The target is a carrier domain-containing protein from Mycoplasma nasistruthionis. Its site is a mostly helical surface where hydrophobic side chains lie among acidic ones.

Target sequence: MEIYILTMKSLVTNIYKSILNTNIKKIIRKKFTTLFLRLLYNYNMEERKLIIINELKRLSKKTNISEDDIIRDLGVDSLDLAELLFEAEERFGVSISDDQLRDVKTVKDIISMFTN

The starting design, an 83-residue minibinder that meets the site with two helices: MDYYKFSSIYRKIMKIVREFKKVGAVKISESIEQLDGDNYEVTIRITATSPNGDEVEATIRETFSKEEVKKLKELLERVKKEL

Predicted structure:
Amino acid sequence: MEIYILTMKSLVTNIYKSILNTNIKKIIRKKFTTLFLRLLYNYNMEERKLIIINELKRLSKKTNISEDDIIRDLGVDSLDLAELLFEAEERFGVSISDDQLRDVKTVKDIISMFTN
Amino acid sequence: MDYYKFSSIYRKIMKIVREFKKVGAVKISESIEQLDGDNYEVTIRITATSPNGDEVEATIRETFSKEEVKKLKELLERVKKEL
Repeated sequence: MEIYILTMKSLVTNIYKSILNTNIKKIIRKKFTTLFLRLLYNYNMEERKLIIINELKRLSKKTNISEDDIIRDLGVDSLDLAELLFEAEERFGVSISDDQLRDVKTVKDIISMFTN
Repeated sequence: MDYYKFSSIYRKIMKIVREFKKVGAVKISESIEQLDGDNYEVTIRITATSPNGDEVEATIRETFSKEEVKKLKELLERVKKEL
């Protein structure tokens, strides 16, 4: 049993080294970098969503907020919302237009202005 | 529209304030003129003066109801506290 385990470790190591030693090396690095950047991007977008939702909870004094909730019904003061949206623009490096604001109805609409 | 009106105005003001802070100390003043009935024209003047005496100015004019003027004054006080 120990000889088989050592032989399997050696075989796996040699296959791994062979993969790294060819032009496949560059292809694997490119795919891994692309996957990593995509995962990091998705994580950042979820973080933005959570930040916005948590600020809306704080300002509305509600413990639960759904993406389908209508912003006007949350009881958030219009000045507090104005500050939140500006701080989000600054924090996330996103520019919001007046046309986008005019079309906002739900929590999801606000979140999507800062995510993709 | 009324609910998001202050988001639009706040963004305009704060973008000007951010640029003018690069010049010098920022000052904000407002003047209010009743046009007719429940229509008020508010002129928001944003200025900054450099140590050399150079001055920059931006002016925002918008029409508000009486209740909106009350909220706008509150908004401007929030902005002035952060200057």

Every structure and outcome here is computed, and none is measured in an experiment. Each step mutates the binder, beginning from the best design so far.

## Step 1: position 4

Problem: Binder Y4, in the first helix, rests against target L81 and V104. What does Y to F at position 4 do?

Solution: Predicted affinity is about unchanged, so the starting design stays. F4 keeps both contacts and adds target I71, suggesting that this hydrophobic patch has little use for the hydroxyl.

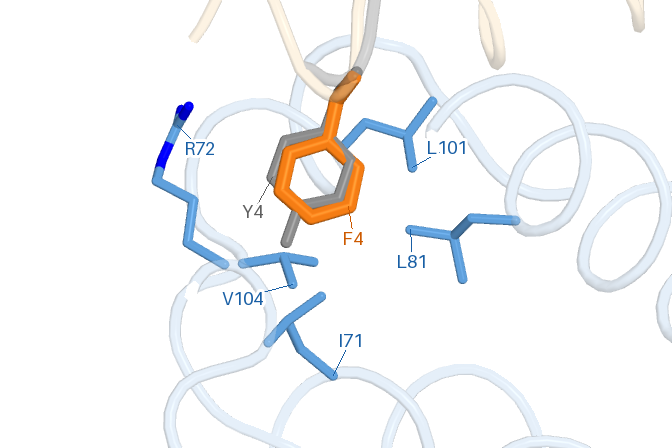
Y to F at position 4, with the old side chain gray, the new one orange, and target residues including I71, L81 and V104 blue. These views use one predicted model apiece and draw its polar contacts as dashes; the discussion ignores those that don't recur across predictions.

## Step 2: position 7

Problem: Binder S7, in the first helix, touches target A82 and L101. How does S to L at position 7 fare?

Solution: It is predicted to bind worse and is dropped. L7 adds target L85 and F86, but binder Y3 loses target I71, R72 and its hydrogen bond to the V76 backbone. The bulkier side chain may displace the start of the helix.

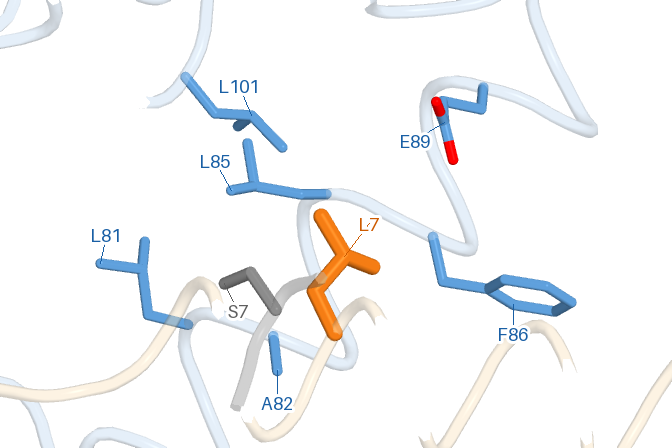
S to L at position 7, near target A82, L85, F86 and L101.

## Step 3: position 12

Problem: Binder K12, in the first helix, only grazes target D98. What follows from K to I at position 12?

Solution: The predicted effect is negative, so K12 stays. I12 makes no lasting target contact. The contacts explain little, though losing a positive charge near an acidic surface may matter.

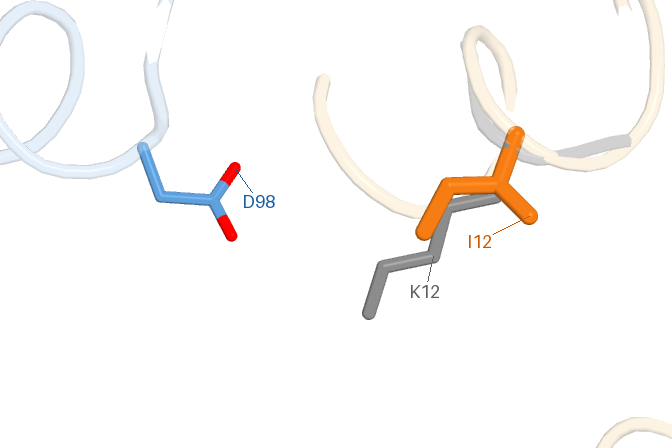
K to I at position 12, with target D98.

## Step 4: position 11

Problem: Binder R11, in the first helix, lies against target F86, forms salt bridges with E89 and D98, and hydrogen-bonds to the I96 backbone. What about R to H at position 11?

Solution: Predicted affinity falls, and the mutation is discarded. H11 retains only target E89, through packing and a hydrogen bond, while binder Y4 shifts off target L81 and V104. The short, polar ring probably covers the surface around F86 poorly.

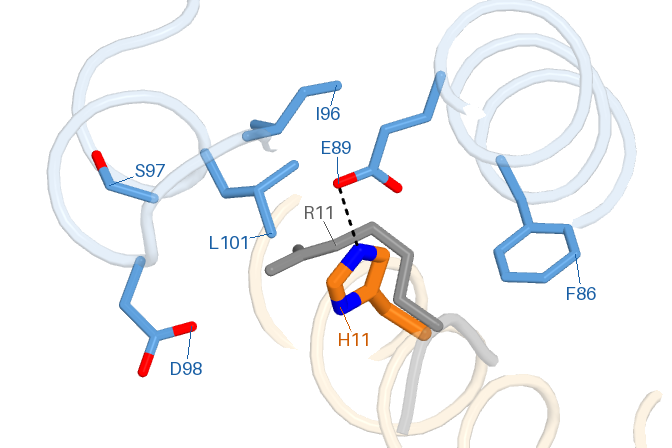
R to H at position 11, near target F86, E89, I96 and D98.

## Step 5: positions 4, 11 and 23

Problem: Binder Y4 touches target L81 and V104, and binder R11 reaches target F86, E89, I96 and D98. V23, later in the same helix, has no steady target partner. What do Y to W at position 4, R to K at position 11 and V to L at position 23 do together?

Solution: Predicted affinity rises, and all three carry forward. W4 adds target I71, L85 and L101 and hydrogen-bonds to the L101 backbone. K11 keeps the old partners except D98, and L23 stays off the interface. The larger ring plausibly fills the hydrophobic patch better, but no mutation is tested alone.

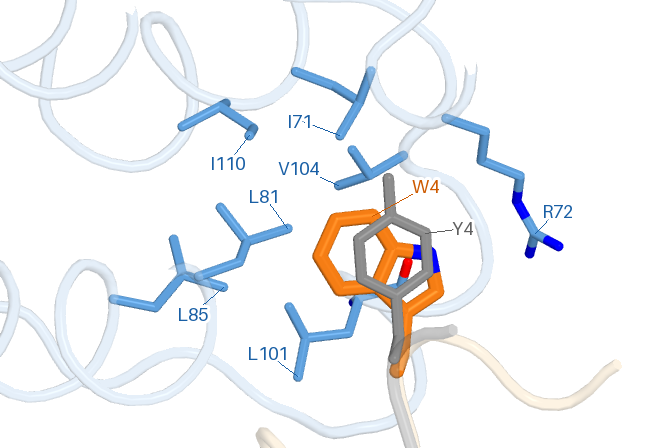
Y to W at position 4, among target I71, L81, L85, L101 and V104.

## Step 6: positions 11, 21 and 25

Problem: Binder K11 contacts target F86, E89 and I96, while binder K21 (first helix) and A25 (first strand) lack steady contacts. How do K to L at position 11, K to Q at position 21 and A to T at position 25 fare?

Solution: The variant is predicted to bind better and becomes the best design so far. L11 sits against target L85 and F86, and binder K15 takes over the salt bridge to target E89. Q21 and T25 remain off the interface. Dividing hydrophobic packing and charge pairing between two residues may help, though the credit cannot be separated.

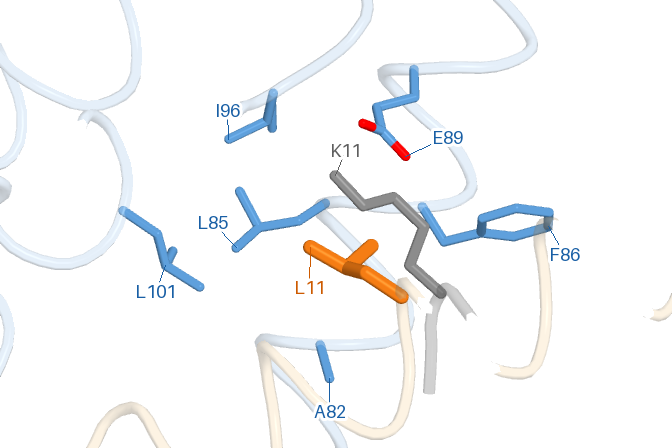
K to L at position 11, near target L85, F86 and E89.

## Step 7: position 4

Problem: Binder W4 now touches target I71, L81, L101 and V104. What does W to F at position 4 do?

Solution: The predicted effect is roughly neutral, and W4 stays. F4 loses target L101, but binder S7 picks it up, which may compensate for the smaller ring.

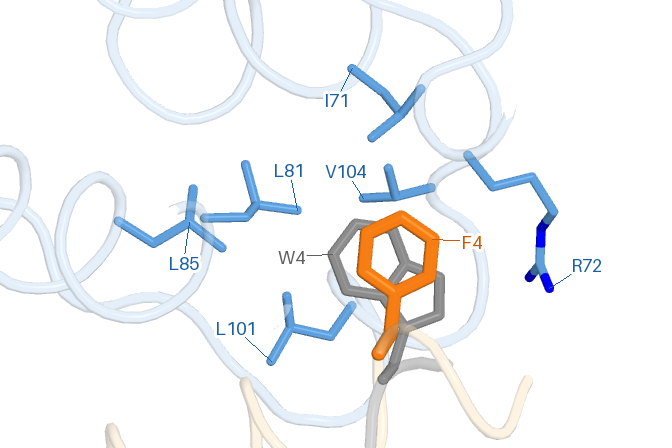
W to F at position 4, among target I71, L81, L101 and V104.

## Step 8: positions 4, 7 and 15

Problem: Binder W4 covers the patch around target L81, and binder S7 contacts target S78 and A82. Binder K15, also in the first helix, engages target E89 and the I96 backbone. What follows from W to F at position 4, S to L at position 7 and K to M at position 15?

Solution: Predicted affinity falls sharply, and none is kept. No reliable pose emerges, so the new contacts are unknown. Leucine's earlier cost at position 7 may combine with the loss of K15's charge.

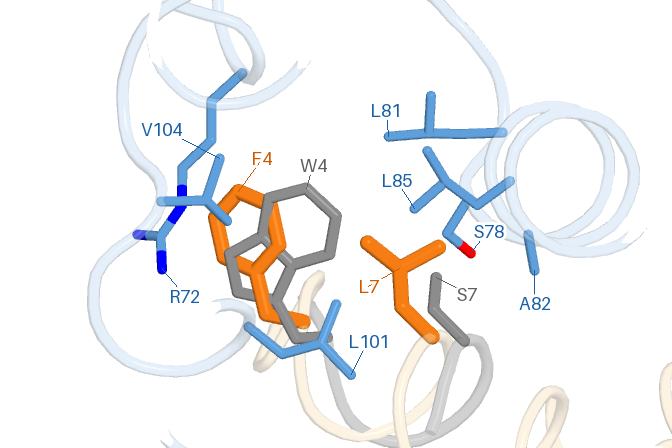
W to F at position 4 and S to L at position 7, near target S78, L81, A82 and L101.

## Step 9: positions 3, 18 and 78

Problem: In the binder's first helix, Y3 contacts target I71, R72, V76 and L81, and R18 contacts target F86 and E90. In its second helix, R78 forms salt bridges with target D77, D80 and E83. What do Y to A at position 3, R to Q at position 18 and R to K at position 78 do?

Solution: The predicted effect is strongly negative, and the set is dropped. The binder cannot be placed with confidence. Losing a ring, a charge and arginine's broad hydrogen-bonding group could each contribute.

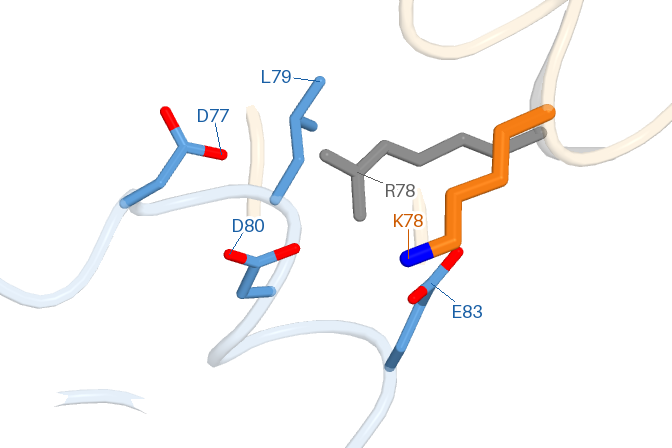
R to K at position 78, with the variant laid onto the earlier pose beside target D77, D80 and E83.

## Step 10: positions 10, 11 and 78

Problem: Binder Y10, in the first helix, lies against target A82, E83 and F86. Binder L11 touches target L85 and F86, and binder R78 pairs with the target's acidic cluster. How do Y to R at position 10, L to F at position 11 and R to Q at position 78 fare?

Solution: The variant is predicted to bind far worse and is discarded. Its pose is too uncertain to read. Glutamine cannot form salt bridges, and the other mutations may disturb packing around target F86.

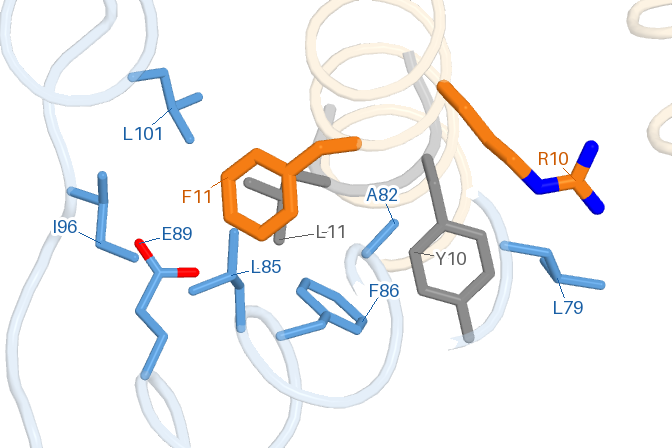
L to F at position 11 and Y to R at position 10, near target A82, L85 and F86.

## Step 11: position 10

Problem: With binder Y10 against target A82, E83 and F86, what does Y to W at position 10 do?

Solution: Predicted affinity falls steeply, so Y10 stays. W10 keeps those partners and adds target L79, but binder S7 loses target A82, and binder K71 loses target D77 and L79. The larger ring seems to gain contact at its neighbours' expense.

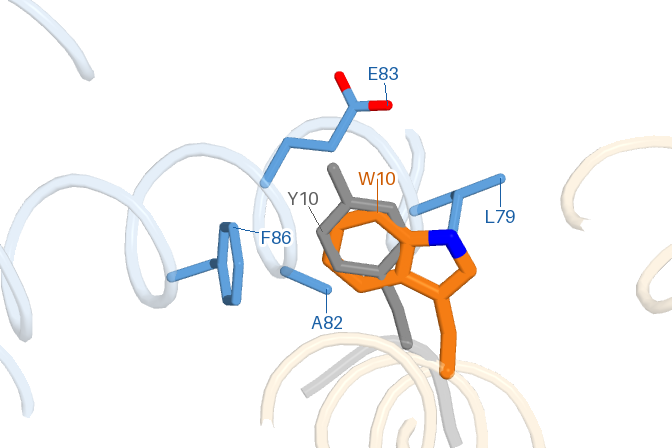
Y to W at position 10, with target L79, A82, E83 and F86.

## Step 12: positions 3, 14 and 18

Problem: Binder Y3 lies by target I71, R72, V76 and L81. Further along the helix, binder M14 and R18 share target F86, and R18 pairs with target E90. What about Y to R at position 3, M to I at position 14 and R to V at position 18?

Solution: The predicted effect is large and negative, and nothing carries forward. There is no dependable pose. Possible causes include placing a positive charge beside target R72 and removing the salt bridge to E90.

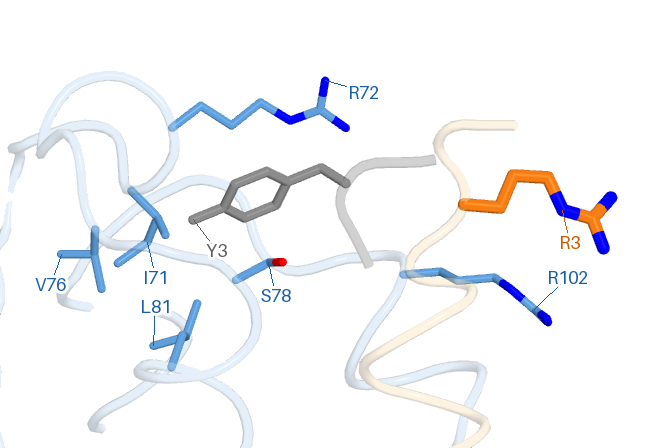
Y to R at position 3, with the variant laid onto the earlier pose near target I71, R72, V76 and L81.

## Step 13: positions 6, 14 and 18

Problem: Binder F6, in the first helix, only brushes target S78 and L79. Binder M14 touches target F86, and binder R18 touches target F86 and E90. What follows from F to H at position 6, M to F at position 14 and R to Q at position 18?

Solution: This design is predicted to bind much worse and is set aside. H6 grazes target S78, F14 spreads over target L79, A82, E83 and F86, and Q18 replaces the E90 salt bridge with a hydrogen bond. Binder Y10 moves from target E83 and F86 to S78 and L79. Crowding by F14 and the lost charge are both plausible causes.

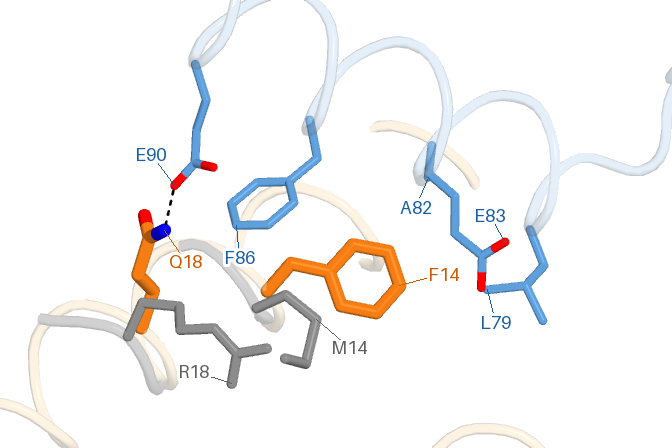
M to F at position 14 and R to Q at position 18, with the old binder laid onto the new pose near target E83, F86 and E90.

## Step 14: position 10

Problem: Binder Y10 still spans target A82, E83 and F86. How does Y to H at position 10 fare?

Solution: Predicted affinity falls a long way, and Y10 is retained. H10 gains packing and a backbone hydrogen bond with target L79 but loses F86, while binder S7 loses target A82. A smaller, more polar ring probably fits this surface less well.

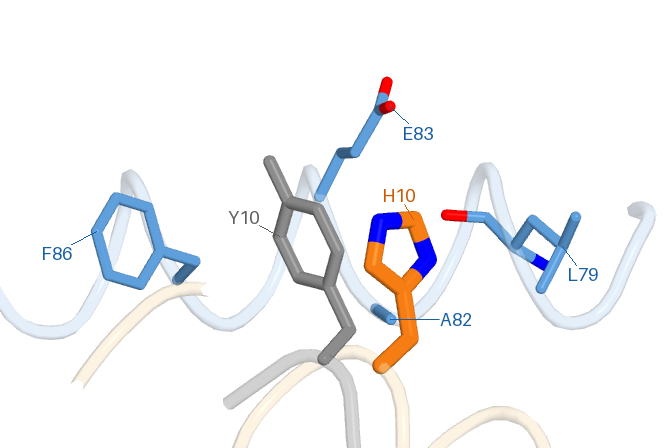
Y to H at position 10, with target L79, A82, E83 and F86.

## Step 15: position 78

Problem: Binder R78 rests on target L79 and pairs with D77, D80 and E83. What does R to Y at position 78 do?

Solution: The predicted effect is strongly negative, so R78 stays. Y78 touches and hydrogen-bonds to target E83 alone. A neutral ring apparently cannot replace a positive charge amid these carboxylates.

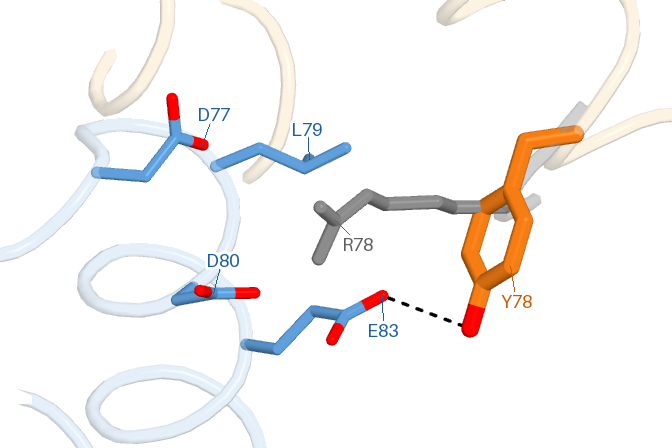
R to Y at position 78, with target D77, L79, D80 and E83.

## Step 16: position 7

Problem: Binder S7 touches target A82 and hydrogen-bonds to the S78 backbone. What follows from S to V at position 7?

Solution: Predicted affinity rises, and the mutation is kept. V7 gives up the hydrogen bond and nestles against target S78 and A82, while binder S8 loses its hydrogen bond to target D98. Valine likely adds hydrophobic packing in a space too tight for leucine.

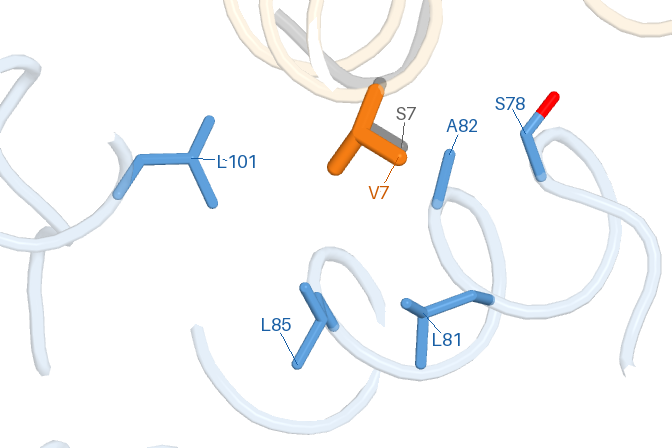
S to V at position 7, near target S78, L81 and A82.

## What the target wants

The best design overall: MDYWKFVSIYLKIMKIVREFQKLGTVKISESIEQLDGDNYEVTIRITATSPNGDEVEATIRETFSKEEVKKLKELLERVKKEL

It carries W4, V7, L11, Q21, L23 and T25, and is predicted to bind far better than the start.

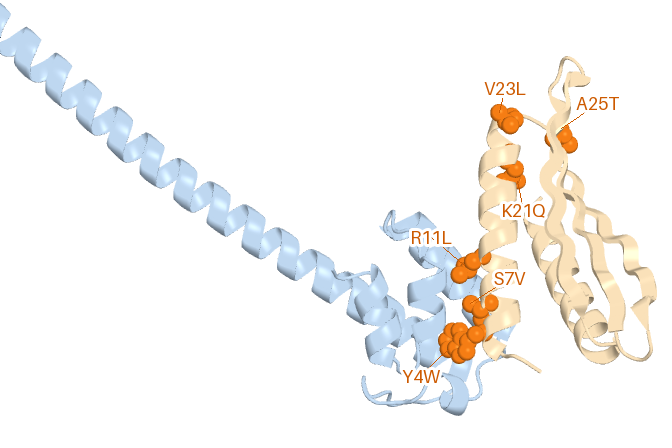
The final complex, with the target pale blue, the binder pale orange and the side chains that differ from the start as orange spheres.

Along the binder's first helix, the predictions favor a hydrophobic face: an aromatic ring at position 4 (W and F fare similarly) for target I71, L81 and V104, a compact valine at 7 for target A82, and tyrosine at 10 for target A82 and E83. Binder Y3 near target R72, and binder L11 and M14 on target F86, complete this face, though support for those choices comes only from combined mutations.

Around that face, the predictions favor positive charges facing the target's acids, most clearly binder R78 against target D77, D80 and E83. Binder K15, R18 and K71 likewise pair with target E89, E90 and D77, respectively. The predictions disfavor leucine at 7, tryptophan or histidine at 10, histidine at 11, isoleucine at 12 and a neutral residue at 78. They also argue against extra bulk that gains contacts of its own while dislodging its neighbours.